# Reshaping a minibinder against a PepSY domain-containing protein

The target was a PepSY domain-containing protein from Alcanivoracaceae.

Target sequence: MGALSMPMAQADISVEDLHGVLERSAEYGFTYYKDIEIDDDGSAEIEGWLAGNAMAKVTFSAQGAVVEERTRGERERKHSMQQSDVRAAVQAAAGEGLTRVDDVQINRKNVIEVEGQTADGKDIDVRVQLGSFDIVKVDKDD

Starting minibinder: QPPPPPKKKDDLDDYARRLRKRLRRLERKLRRGNLSPENAVRLARLRARAKEVAAARRKGKKQ

The two are predicted to dock like this:
Amino acid sequence: MGALSMPMAQADISVEDLHGVLERSAEYGFTYYKDIEIDDDGSAEIEGWLAGNAMAKVTFSAQGAVVEERTRGERERKHSMQQSDVRAAVQAAAGEGLTRVDDVQINRKNVIEVEGQTADGKDIDVRVQLGSFDIVKVDKDD
Amino acid sequence: QPPPPPKKKDDLDDYARRLRKRLRRLERKLRRGNLSPENAVRLARLRARAKEVAAARRKGKKQ
């Protein structure tokens, strides 16, 4: 039989794999998101809000286990994304050629920034307006 | 050769911010021993760009 080959490590996860990260974070208790950061191995660090405006930062392994967690106590929920907002912003970014997600965050102007890469490995940042999900800006940089 | 950094202060600051975010992620992968050959090339490229951005910001401050 042929030689065994090991799969190459992914630089970032695909847009479709992000859905699993979001589902696991929701099972943990996140209802609103401020920042989602994704590493090459599929692990994710999520900053957001749990029930009762309890703000937390949690790191999940690629398999969904909690690796690290830090509770920041109650914080006013400003400039936040629901899971559906994250999905819509990433979908909008995919329309601009983004295929792998490094980071999704929302800023003080309620603009969602999706940072990732195109299929050919070029860096791309897509800024999307919360609510309308119109493209605010696309930055492609190698 | 990569394009020169943005000239306008607000654009340069935005570029620097986005560059710093990507560098932080790559530096973390390096510390964890998780840096692929492709990402090692990307890290070297972005470090060089960071030097260009820093130089551009210093010139902007003197004006």

All structures and binding effects here were predicted from computer models, and none was measured.

## 1. R25Y/R28Y

In binder helix 1, Arg25 lay against target Glu37 and paired with Asp103, while binder Arg28 formed a salt bridge to Glu37. With R25Y/R28Y, the binder was predicted to fall far short of the starting design.

No reliable binding arrangement emerged. Neutral tyrosines probably could not replace the attraction between arginines and carboxylates.

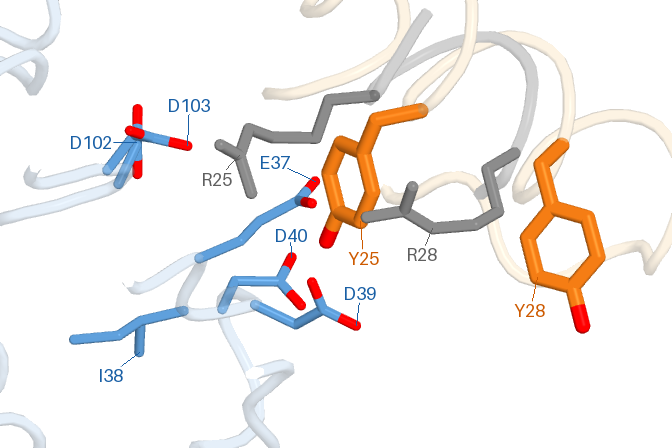
R25Y/R28Y near target Glu37 and Asp103, with old side chains gray, new ones orange and target residues blue. Only one of the repeated predictions is pictured each time, with dashes for its possible hydrogen bonds; the description keeps to bonds found in a majority of the models.

## 2. R17F/R18K/R22A/R42H

In helix 1, binder Arg17 paired with target Glu113, Arg18 with target Asp125 and Asp139, and Arg22 with target Asp102, Glu115, Asp123 and Asp125. From helix 2, Arg42 reached target Gln117, Gly121 and Asp123. All told, this mutant was predicted to bind more weakly.

Its placement was uncertain. Losing positive charge was a plausible cause, though no single substitution could be blamed.

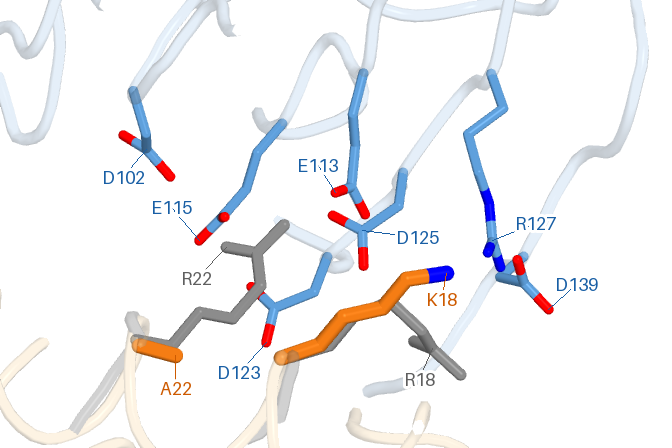
R22A and R18K, overlaid on the earlier pose, near target Glu115, Asp123, Asp125 and Asp139.

## 3. R18D/R49Q

Binder Arg18 rested against target Asp125 and Asp139, while Arg49 in helix 2 grazed target Asp141. Relative to the running best, R18D/R49Q sharply lowered predicted affinity.

The model found no convincing fit. Aspartate at position 18 would face target carboxylates, making repulsion a likely contributor.

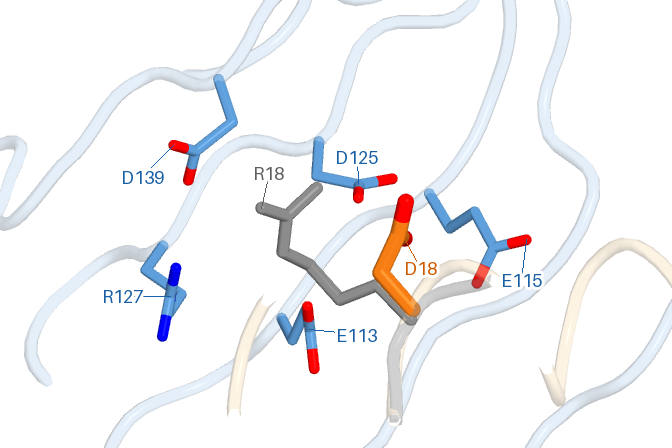
R18D, overlaid on the earlier pose, beside target Asp125, Arg127 and Asp139.

## 4. P3K/K21R

Pro3, in the binder's opening loop, had no lasting contact; Lys21 in helix 1 hydrogen-bonded to target Gln105 and paired with Glu115. The P3K/K21R binder was predicted to outperform the running best and was carried forward.

Arg21 lay against target Gln105 and bridged Glu113 as well as Glu115, while Lys3 brushed target Lys140 and Asp142. Arginine's broad guanidinium group can span neighboring carboxylates, but the added charge at position 3 may also have helped.

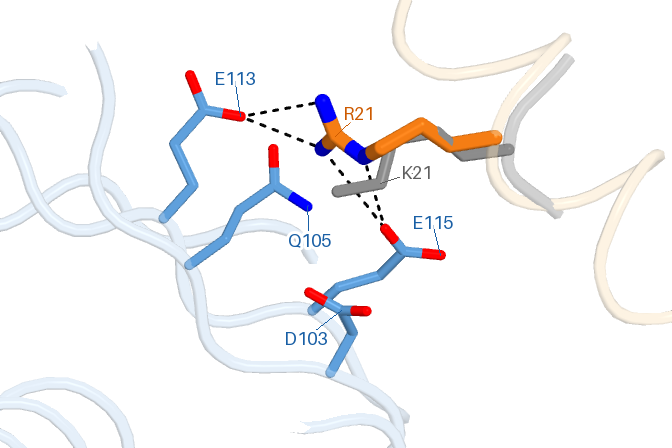
K21R among target Asp103, Gln105, Glu113 and Glu115.

## 5. R17S/R28H/R32Q/R45M

Binder Arg17 and Arg28 paired with target Glu113 and Glu37, respectively. Arg32 grazed target Asp39, and Arg45 in helix 2 bridged target Asp123 and Asp141. Altogether, the mutant's computed binding was weaker.

None of the replacements held a contact, presumably because these shorter, largely neutral side chains lacked the reach and charge.

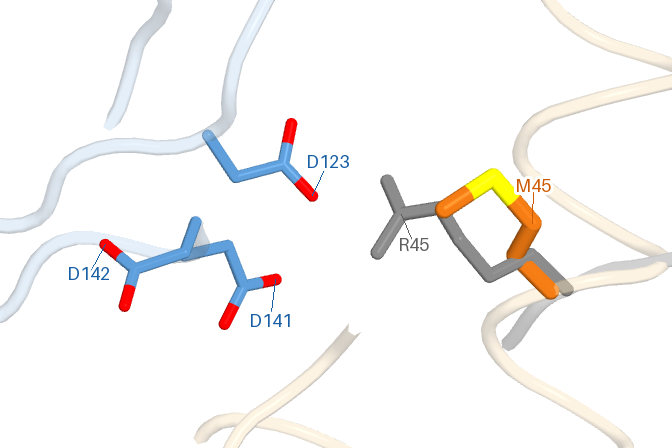
R45M near target Asp123, Asp141 and Asp142.

## 6. R21L/R45E/L46F/R49K

Binder Arg21 engaged target Gln105, Glu113 and Glu115. In helix 2, Arg45 bridged target Asp123 and Asp141, Leu46 skimmed the former, and Arg49 paired with the latter. Against the running best, these substitutions lowered predicted affinity.

Binder Glu45 made no stable contact, and Leu21, Phe46 and Lys49 made only glancing ones. Binder Arg42 also lost its hydrogen bond to the target's Gly121 backbone. The missing salt bridges probably outweighed new contacts from binder Lys3 and Arg32.

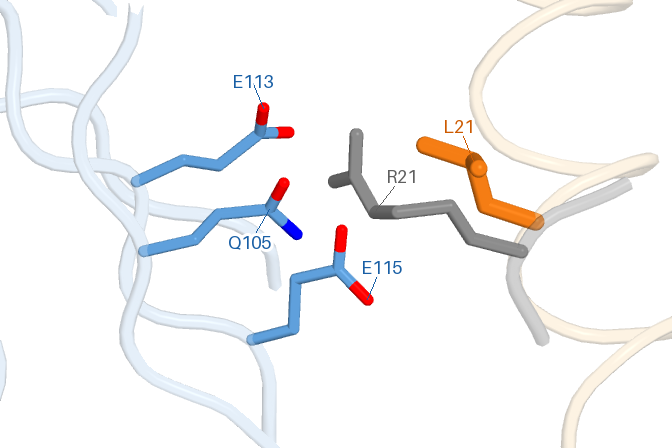
R21L facing target Gln105, Glu113 and Glu115.

## 7. Y15I/R17A/R18V/N39Y

Binder Tyr15 brushed target Asp141, Arg17 paired with target Glu113, and Arg18 with target Asp125 and Asp139. Asn39 in helix 2 hydrogen-bonded to target Asp40. This mutant was predicted to underperform the running best by a wide margin.

It could not be placed with confidence. Trading charged groups for small hydrophobic ones at 17 and 18 may have cost important salt bridges.

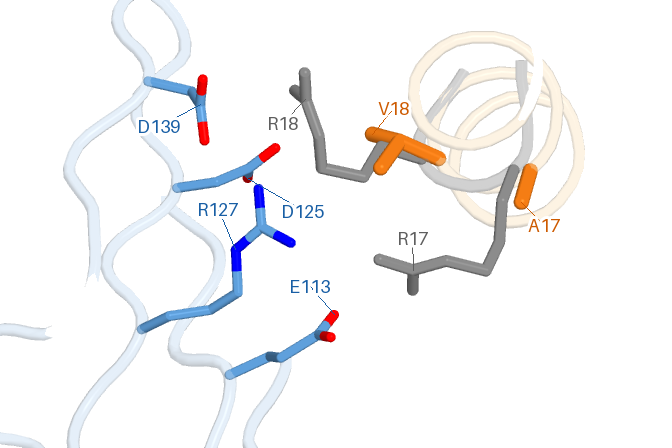
R18V and R17A, overlaid on the earlier pose, near target Glu113, Asp125 and Asp139.

## 8. R18W

Here only binder Arg18 changed, the partner of target Asp125 and Asp139 and a like-charged neighbor of target Arg127. Overall, R18W was predicted to bind much more weakly.

No dependable pose remained, and this time position 18 alone was responsible. A bulky, neutral indole apparently could not stand in for a flexible cation between aspartates.

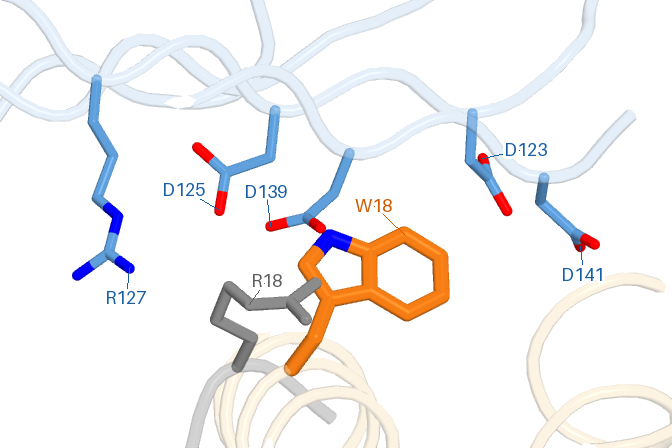
R18W beside target Asp125, Arg127 and Asp139.

## 9. Y15H/R22T/R25K/R45H

Binder Arg22 bridged target Asp102, Asp123 and Asp125, while Arg25 contacted target Glu37 and Glu115. Arg45 paired with target Asp123 and Asp141, and binder Tyr15 grazed the latter. With the running best as baseline, computed affinity dropped steeply.

The binding geometry was unresolved. Threonine was probably too short to replace Arg22, although the other substitutions could have contributed.

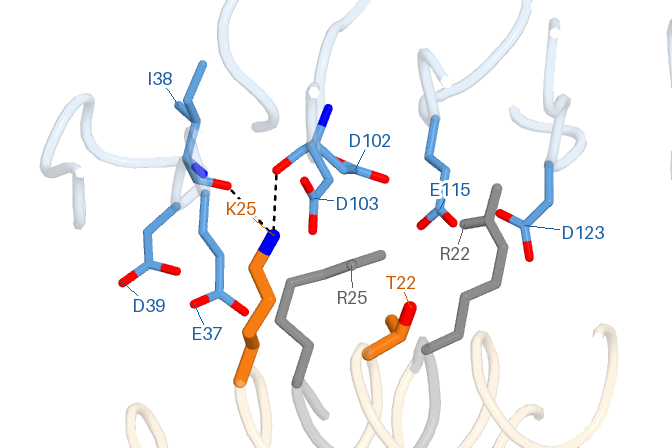
R22T and R25K near target Glu37, Asp102, Glu115 and Asp123.

## 10. P2E

Pro2 in the binder's opening loop lightly touched target Asp142. P2E was predicted to perform like the running best and was not kept.

Glu2 sat near the like-charged target Asp141 without evident cost, perhaps because a chain end can move away easily.

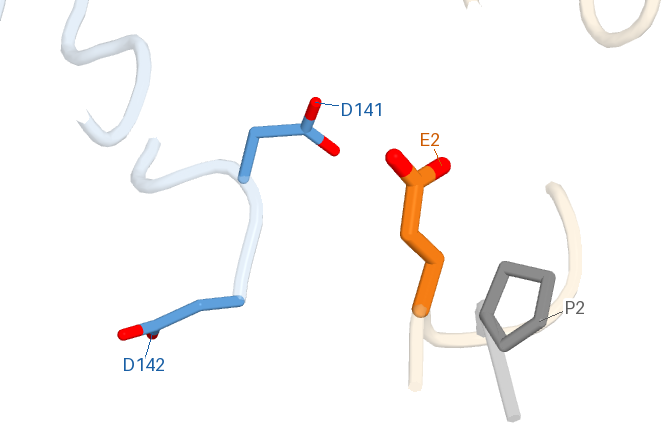
P2E near target Asp141 and Asp142.

## 11. R18Y/K29R/S36D/R45Q

Binder Arg18 paired with target Asp125 and Asp139, and Arg45 with target Asp123 and Asp141. Lys29 lay against target Asp39 and bridged Asp40, which the binder's loop residue Ser36 brushed. Taken together, the substitutions made predicted binding far weaker.

No trustworthy complex resulted. Losing Arg18 again was a likely cause, possibly compounded by placing an aspartate near target Asp40.

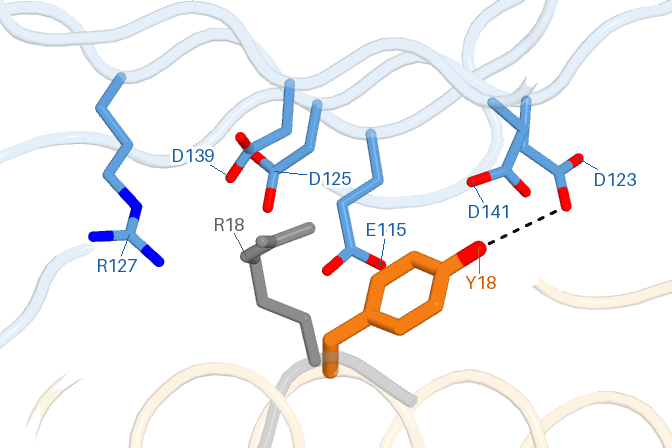
R18Y near target Asp125, Arg127 and Asp139.

## 12. R22L

Besides bridging target Asp102, Asp123 and Asp125, binder Arg22 hydrogen-bonded to the target backbone at Gly116 and Ile124. Compared with the running best, R22L greatly reduced predicted affinity.

Leu22 merely grazed target Glu115. Binder Arg18 lost target Asp139 and Arg42 lost target Gly121, although binder Arg25 and Arg32 gained salt bridges. Leucine's side chain has neither charge nor hydrogen-bond donors, which this site appeared to need.

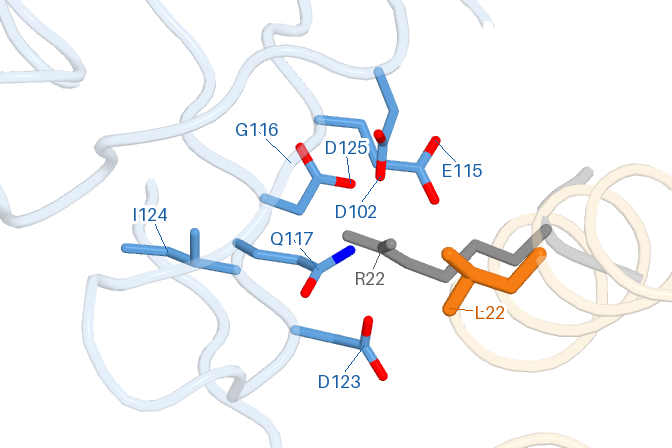
R22L among target Asp102, Glu115, Gly116, Asp123, Ile124 and Asp125.

## 13. L46Y

Leu46 in binder helix 2 only skimmed target Asp123. The L46Y binder was predicted to beat the running best and replaced it.

Tyr46 both rested against Asp123 and hydrogen-bonded to it. The hydroxyl was the likely advantage, since phenylalanine had made only slight contact in mutant 6, albeit alongside other substitutions.

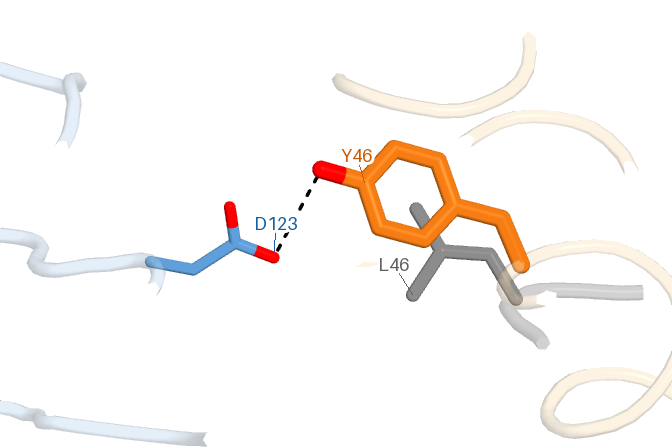
L46Y beside target Asp123.

## 14. R17Y/R28K/K29Q/N39S

Binder Arg17 paired with target Glu113 but sat near target Arg127. Binder Arg28 and Lys29 bridged target Glu37 and Asp39, respectively, and Asn39 hydrogen-bonded to target Asp40. All told, this mutant was predicted to bind more strongly, and all four substitutions were kept.

Tyr17 hydrogen-bonded to target Gln105 and Glu113, and Lys28 bridged target Glu37 and Glu45. Gln29 bonded to the backbone of target Asp40, while Ser39 preserved a hydrogen bond to that residue. Binder Arg21 also gained target Asp103. Relieving repulsion near Arg127 while retaining polar contacts may have helped, but no substitution was tested alone.

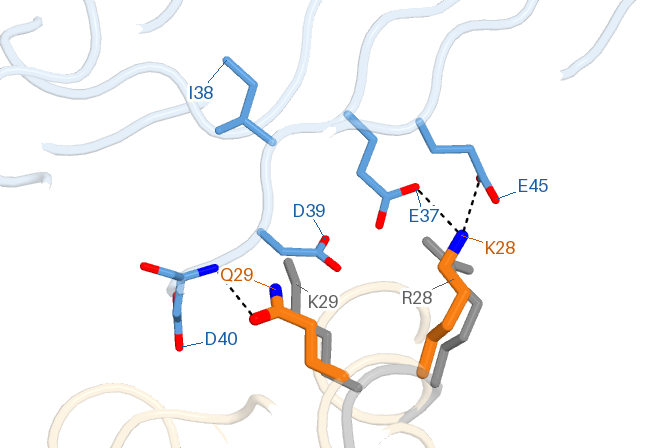
K29Q and R28K near target Glu37, Asp39, Asp40 and Glu45.

## 15. Y17Q/R21Q/R22Y/S36K

Binder Tyr17 and Arg21 shared target Gln105 and Glu113, with Arg21 also bridging target Asp103 and Glu115. Arg22 paired with target Asp123 and Asp125, and Ser36 hydrogen-bonded to target Asp40. Relative to the running best, predicted affinity fell heavily.

The model gave no credible placement. Removing Arg22 could have been enough, judging from R22L.

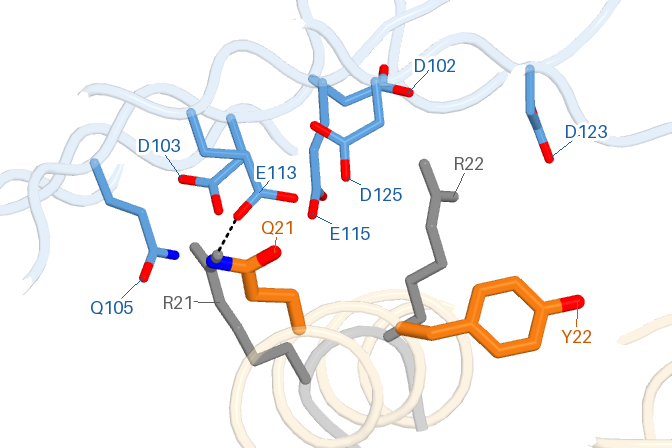
R21Q and R22Y near target Asp103, Glu113, Glu115, Asp123 and Asp125.

## 16. K3L/R21K

Binder Lys3 brushed target Asp142, and Arg21 engaged target Asp103, Gln105, Glu113 and Glu115. K3L/R21K was predicted to roughly match the running best and was not adopted.

Leu3 had no persistent contact, and Lys21 retained only the bridge to target Glu113. The contacts did not explain this tolerance, which cautions against crediting mutant 4's gain to arginine alone.

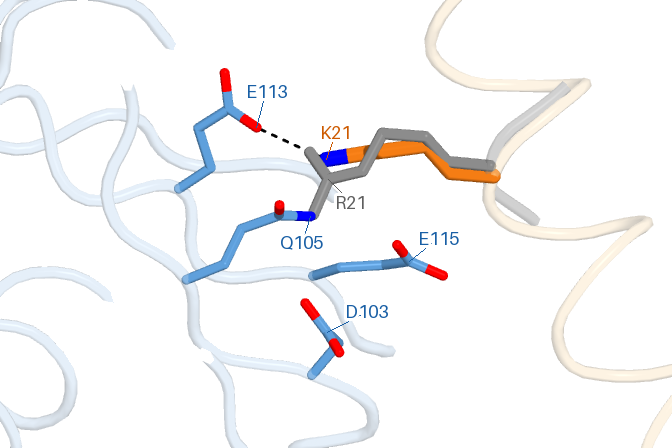
R21K facing target Asp103, Gln105, Glu113 and Glu115.

## 17. L23I/R24G

Neither Leu23 nor Arg24 in binder helix 1 consistently touched the target. On balance, L23I/R24G was predicted to bind about as well, and the running best stayed.

The new residues also stayed off the interface. Binder Arg25 lost its bridge to target Asp102 and Arg42 its packing against target Gln117, suggesting that those contacts were dispensable.

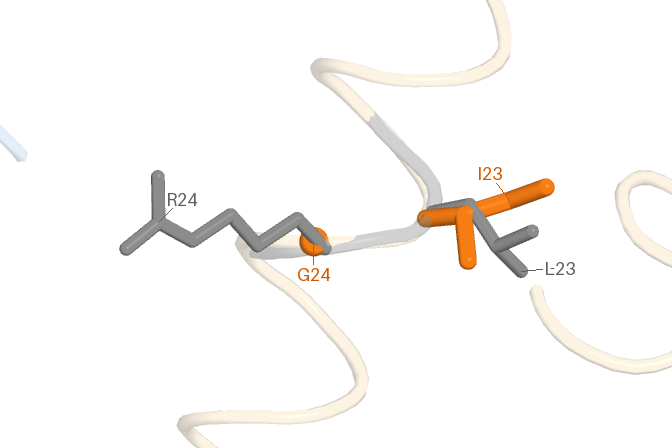
R24G and L23I, with no target residue close enough to draw.

## What this target wants from a binder

The best design was mutant 14, carrying P3K/R17Y/K21R/R28K/K29Q/N39S/L46Y. It had a confidently modelled interface and was predicted to bind far better than the start.

Final sequence: QPKPPPKKKDDLDDYAYRLRRRLRRLEKQLRRGNLSPESAVRLARYRARAKEVAAARRKGKKQ

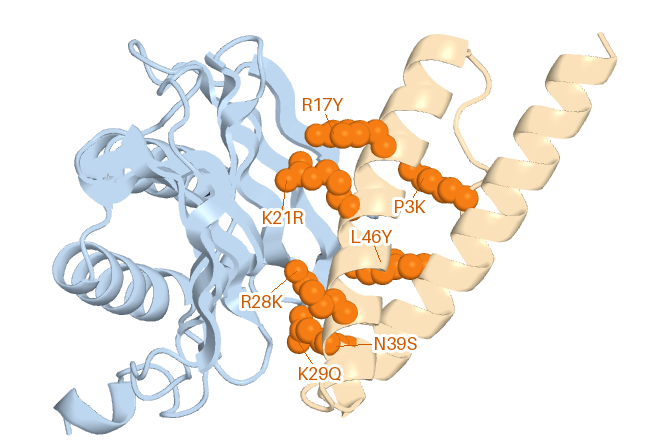
The final complex, with the target pale blue, the binder pale orange and side chains that differ from the start as orange spheres.

The predictions favor a helix that presents long, positive side chains to the target's acidic strands. The clearest anchors were binder Arg18, against target Asp125 and Asp139, and Arg22, against target Asp123, Asp125 and the nearby backbone. Position 21 accepted arginine or lysine, and cations at 25 and 28 appeared useful near target Glu37.

Around that core, the predictions favor hydrogen-bonding side chains. Tyr46 against target Asp123 helped on its own, whereas binder Tyr17, Gln29 and Ser39 were supported only as a set with Lys28. Binder positions 2, 3, 23 and 24 tolerated the changes tried.

The predictions argue against hydrophobic or aromatic replacements at 18 and 22, acidic residues facing the central carboxylates, and removing several salt bridges without supplying new polar contacts.